# Recognizing a strand edge on a bacterial VOC domain protein

An exposed β-strand poses a problem in two parts. Its backbone needs precisely aligned hydrogen-bond partners, while its side chains need complementary shape and charge. The site on this bacterial VOC domain-containing protein mixes such a strand with hydrophobic groups and charges of both signs. All structures here were modelled, and every effect on binding was calculated, not measured.

Target: MSASVDPIPEGRHGVIPYIAVAGGVAAIDFYKKAFGATEVFSMQEPGGRIGHAELLIGGNPFYLSDEFPEMDVRGPLAVGGTPVMLHLYVEDVDAVVQRAVGEGATILRPVEDQFYGDRGGKVRDPFGHVWWIATHKEDVSPEELRLRAERLFGGA

Starting binder: MSEEDKLLEEGLKELKKATKNPKMKKEFDRNWDRIAASLEWFIERAFAESDDDGDLELEKMIVSNAEDGKPLLTIKIKAEKKGKKWKLTIEAEQ

The predicted pose of the binder on its target:
Amino acid sequence: MSASVDPIPEGRHGVIPYIAVAGGVAAIDFYKKAFGATEVFSMQEPGGRIGHAELLIGGNPFYLSDEFPEMDVRGPLAVGGTPVMLHLYVEDVDAVVQRAVGEGATILRPVEDQFYGDRGGKVRDPFGHVWWIATHKEDVSPEELRLRAERLFGGA
Amino acid sequence: MSEEDKLLEEGLKELKKATKNPKMKKEFDRNWDRIAASLEWFIERAFAESDDDGDLELEKMIVSNAEDGKPLLTIKIKAEKKGKKWKLTIEAEQ
Repeated sequence: MSASVDPIPEGRHGVIPYIAVAGGVAAIDFYKKAFGATEVFSMQEPGGRIGHAELLIGGNPFYLSDEFPEMDVRGPLAVGGTPVMLHLYVEDVDAVVQRAVGEGATILRPVEDQFYGDRGGKVRDPFGHVWWIATHKEDVSPEELRLRAERLFGGA
Repeated sequence: MSEEDKLLEEGLKELKKATKNPKMKKEFDRNWDRIAASLEWFIERAFAESDDDGDLELEKMIVSNAEDGKPLLTIKIKAEKKGKKWKLTIEAEQ
């Protein structure tokens, strides 16, 4: 086989999140319902755990597996938190957060207009992963941003 | 050639048989890297869990349409151990 291979496969550019969840089948369903994910590939191992799944969220690759403690693969619920916040832009943040909560997510910060031109909020999904979800509402120039920050936070 | 390598070679042959259907062949070829890696992983798991005679079944691999999530190809793999010998059964459907 003499075919040239592309070292970065099409559609797999950049950083791809690969998360661990407790309950991979349920997690795939959650991301489909709440964030509009589509499944590209899944492999379910004996016993029902997801060994590997590839989704698209917002058109970008997003991978997950079940927990495999025997191979030191643990999710946020097992480790007691996560240092990662996943940022997702959507067309209607109010609708998406409402759907996520309806599917079991917890609001960590209510959806609000932010001084920098986004409307956004923060949720924790049922598997312990943290998401900042936003809709971009306004392009704010650097100068206007400075003026808004001065009014909001005071000082000089 | 190790017994694990022989089983992998057998599995690859069985997967190619399952893809003679033109509809399945298209999706199989597009997803060969995912399918082959999953088979190899499954075989590693089977050998790691193989102290006793019995069988191990990869519940399924699902290749889906990226636009709507509709399944296009489902593959199930069963490995049976009898003594020191392994046999694979592979089923593919759309």

Initially, binder K60, I62 and S64, in the second strand, paired with the backbone of target Q44, S42 and V40. Binder M61, V63 and W41 covered target F41 and M43, while the second helix supplied salt bridges. Each mutant was compared with the parent, the best design up to that point.

## 1. R45->Y/K60->Q/S64->K

This mutant was predicted to weaken binding. Binder R45 had formed a salt bridge with target E45, albeit near target R49, and tyrosine could not replace its charge. The backbone bonds at 60 and 64 need no particular side chain, but no reliable complex emerged to show whether they survived.

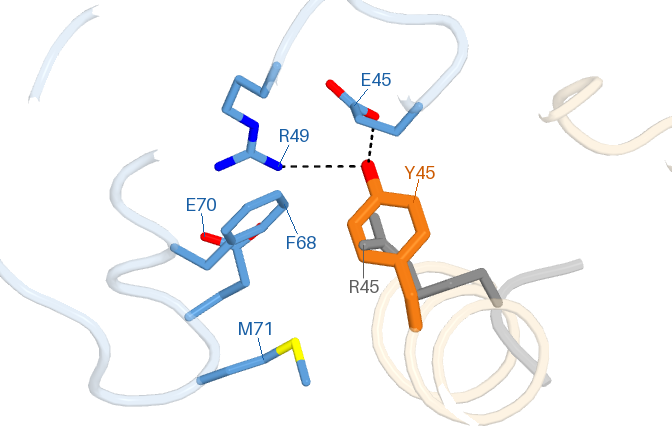
R45->Y near target E45 and R49, with the old side chain gray, the new one orange and target residues blue. Each close-up shows one of several predicted models, with close polar atoms joined by dashes; the text goes by what most predictions agree on, which may be fewer bonds.

## 2. L58->I/I62->Y

Predicted binding weakened sharply, and the binder's placement became uncertain. Its loop residue L58 had only grazed target Q44 to P46, whereas I62 lay within the paired strand. A large ring there may have been hard to accommodate.

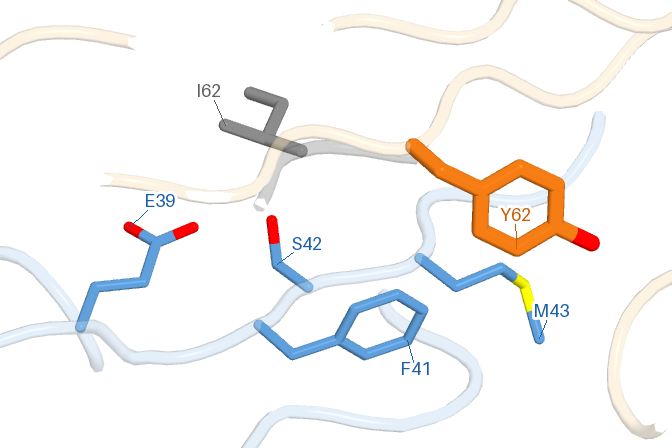
I62->Y, overlaid on the parent's pose, beside target E39, F41, S42 and M43.

## 3. L56->V/E67->F

These mutations were predicted to weaken binding, leaving no dependable arrangement of the chains. Binder L56 had made no persistent contact, and E67 had just brushed target T38, so the contacts did not explain the loss.

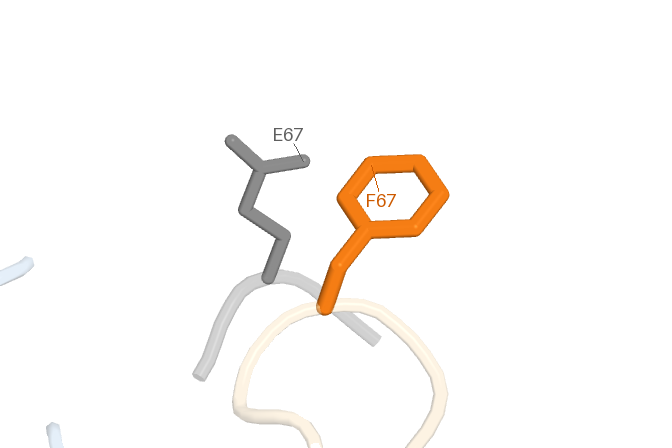
E67->F, with no target residue near enough to be drawn.

## 4. A66->P/G69->D

The pair was predicted to strengthen binding and was carried forward. In a binder loop, P66 kept alanine's backbone hydrogen bond to target T38 and added contact with target L56. At the third strand, where glycine had scarcely reached the target, D69 lay against target K32 and T38, formed a salt bridge with K32 and hydrogen-bonded to the E39 backbone. Binder S64 also settled against E39. Loop stiffening and charge pairing could both have helped.

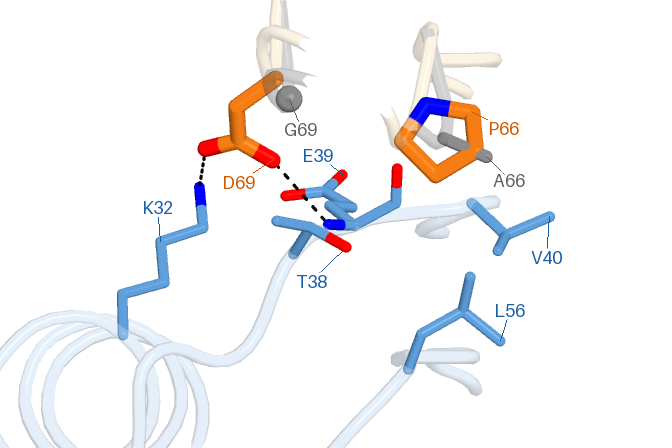
A66->P/G69->D among target K32, T38, E39, V40 and L56.

## 5. S38->F/I62->K

A large weakening of binding was predicted, with no trustworthy pose. On the binder's second helix, S38 had rested against target M43, where phenylalanine may have lacked room. Lysine at 62 also gave up the β-branching that favors strands.

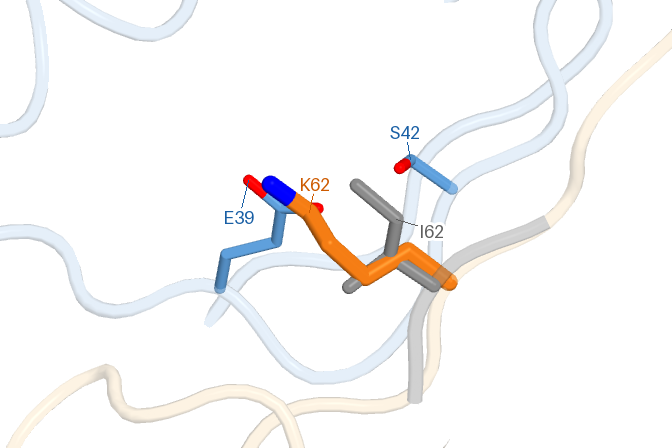
I62->K beside target E39 and S42.

## 6. I35->Y/L58->I

Binding was predicted to weaken. Yet binder Y35, on the second helix, met target F41 more fully than isoleucine had, and I58 reached target M43. The added hydrophobic contact did not account for the result. Since L58->I appeared here with a smaller loss, suspicion in mutant 2 fell more on I62->Y.

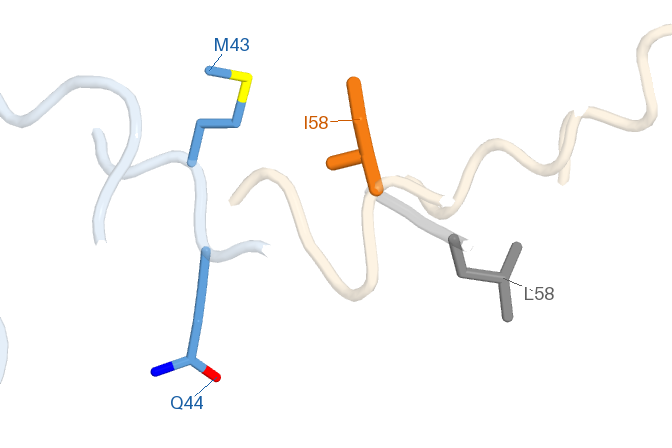
L58->I near target M43 and Q44, with the parent overlaid on the new pose.

## 7. E49->S/E57->I

Predicted binding was essentially unchanged, and the parent was retained. Serine removed a binder charge near target E70, while I57 lost a faint contact with target P46. Binder L58 now met P46, but binder E59 approached the like-charged target E45, so small effects may have cancelled.

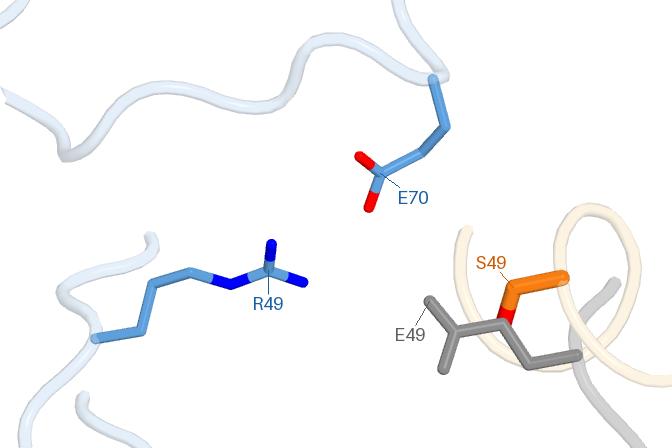
E49->S near target R49 and E70.

## 8. S50->A/I62->T

This mutant, predicted to strengthen binding, became the parent. Binder loop position 50 stayed clear of the target, and T62 preserved the backbone bond to target S42, so no new contact explained the gain. Unlike tyrosine or lysine, threonine is compact and β-branched, and its hydroxyl may have suited the polar surroundings.

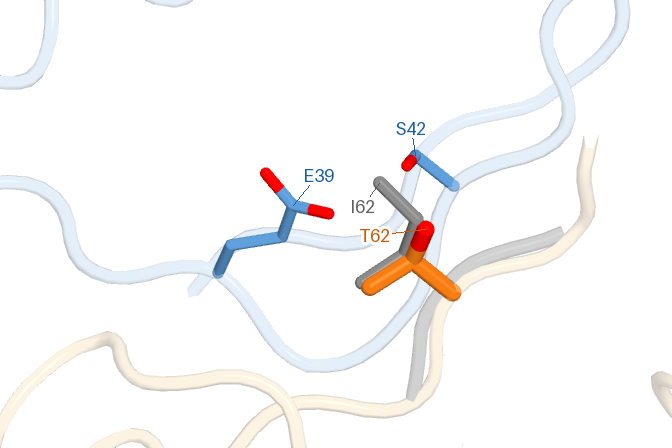
I62->T beside target E39 and S42.

## 9. R34->Y/D69->L

The model predicted much weaker binding and could not place the binder reliably. Although close to target R12, binder R34 had lain against target F41 and formed a salt bridge with E54. Binder D69 had paired with target K32. Both replacements were uncharged, and either lost bridge could have mattered.

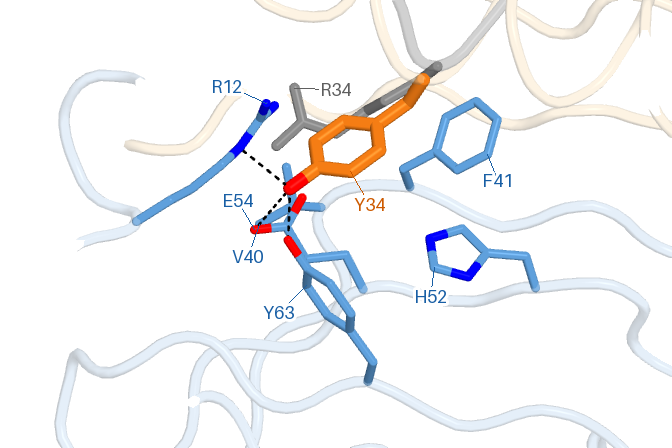
R34->Y among target R12, V40, F41 and E54.

## 10. E57->Q/D69->P

These changes were predicted to weaken binding greatly, and no convincing pose remained. Binder E57, which touched target P46, underwent a conservative change. Proline at 69 seemed the likelier cause, since it removed the carboxylate facing target K32 and could distort the strand.

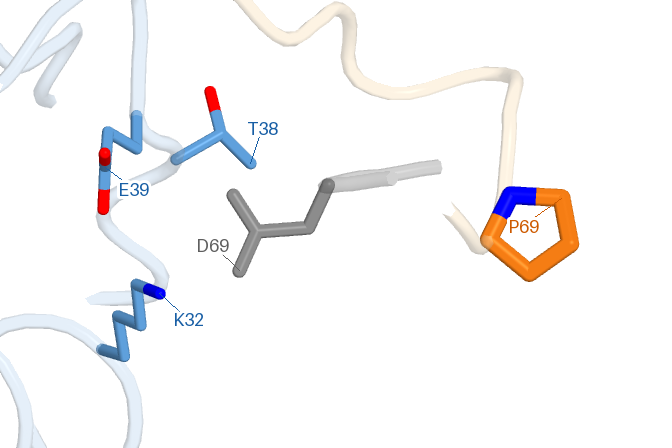
D69->P, overlaid on the parent's pose, near target K32, T38 and E39.

## 11. S38->I/R45->Q/P66->K

Predicted binding fell steeply, and the complex was poorly defined. The binder gained bulk beside target M43, lost its charge opposite target E45, and gave up the proline against target L56. These effects could not be separated.

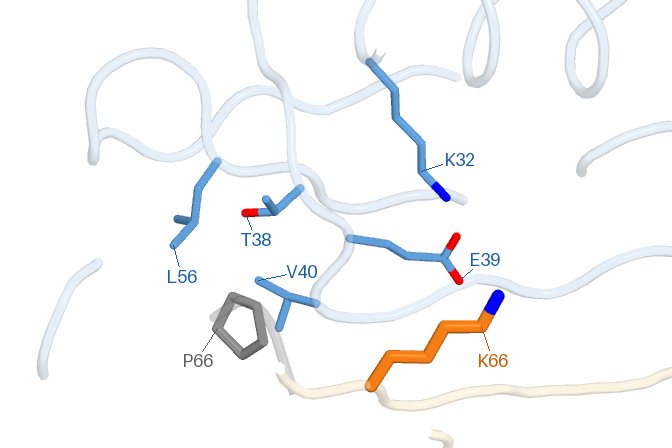
P66->K, overlaid on the parent's pose, near target K32, T38 and L56.

## 12. W41->F/S64->E/P66->K

Far weaker binding was predicted for this combination, whose pose was unresolved. Binder W41 had covered target M43 and M71 and hydrogen-bonded to E45; phenylalanine is smaller and has no side-chain donor. Binder E64 risked repelling target E39, and the loop again lost its proline.

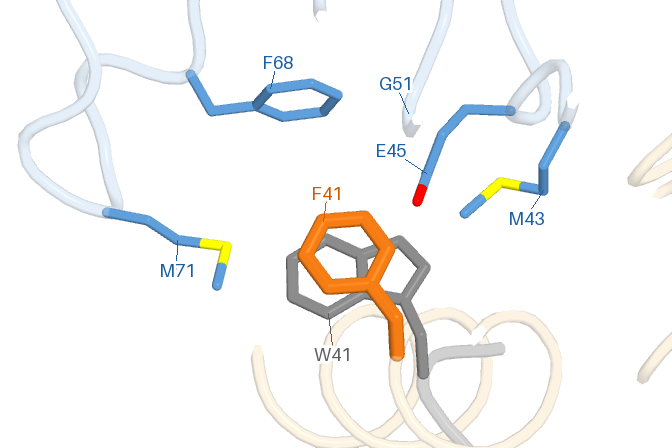
W41->F among target M43, E45, F68 and M71.

## 13. S38->G/D68->T

The mutations were predicted to strengthen binding, and both were kept. Binder G38 drew back from target M43, binder W41 gained contact with target G51, and position 68 still had no lasting partner. Together with the phenylalanine and isoleucine mutants, this suggested tight space at 38, though none isolated that position.

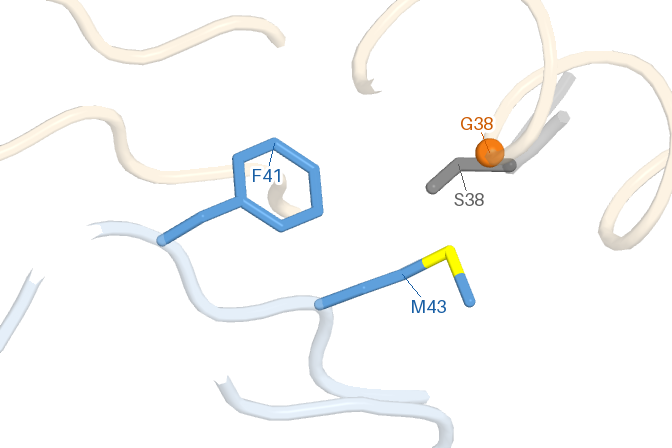
S38->G beside target F41 and M43.

## 14. A36->S/F42->N/D55->E

Stronger binding was predicted, making this the new parent. Of the altered binder residues, only N42 reached the target, brushing M43. Binder E59 gained contact with target Q44 but neared E45, binder E49 left the vicinity of target E70, and W41 lost target G51 and F68. This mixed exchange offered no clear explanation.

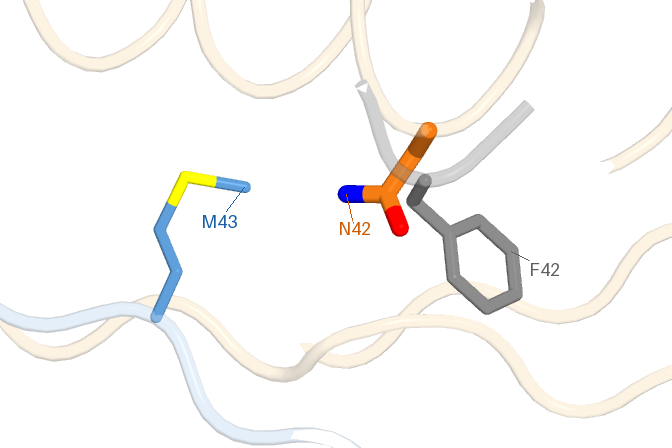
F42->N near target M43.

## 15. D33->N/I35->S

This pair was predicted to weaken binding severely. Binder N33 lost aspartate's salt bridge to target R12, while S35 only skimmed target F41 and M43. The binder shifted: its E27 took over R12 but approached the like-charged target E54, and its R34 no longer lay against F41 or E54. The original bridge may have held the helix in position.

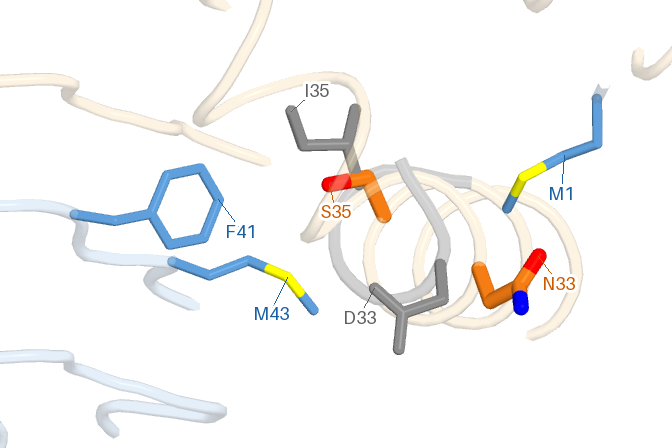
D33->N/I35->S near target M1, F41 and M43, with the parent overlaid on the new pose.

## What the target asked of a binder

The best design was mutant 14, which also carried the mutations of mutants 4, 8 and 13. Its interface was confidently modelled, and its predicted binding was far stronger than at the start.

Final binder: MSEEDKLLEEGLKELKKATKNPKMKKEFDRNWDRISAGLEWNIERAFAEADDDGELELEKMTVSNPETDKPLLTIKIKAEKKGKKWKLTIEAEQ

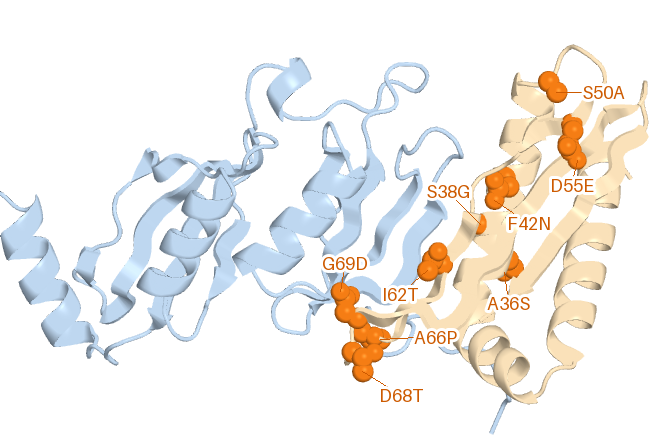
The final complex, with the target pale blue, the binder pale orange and side chains changed from the start as orange spheres.

The predictions favored a binder strand pairing through positions 60, 62 and 64 with target Q44, S42 and V40, with a compact, β-branched residue at 62. Hydrophobic binder M61, V63 and W41 covered target F41, M43 and M71, and P66 fitted against target V40 and L56. Around this core, the favored designs matched charges: binder D33 to target R12, R34 to E54, R45 to E45, and D69 to K32.

Because mutations always came in groups, individual preferences remained inferences. The predictions argued against neutralizing those charges, placing bulk at binder position 38, putting tyrosine or lysine at 62, or replacing P66 with lysine.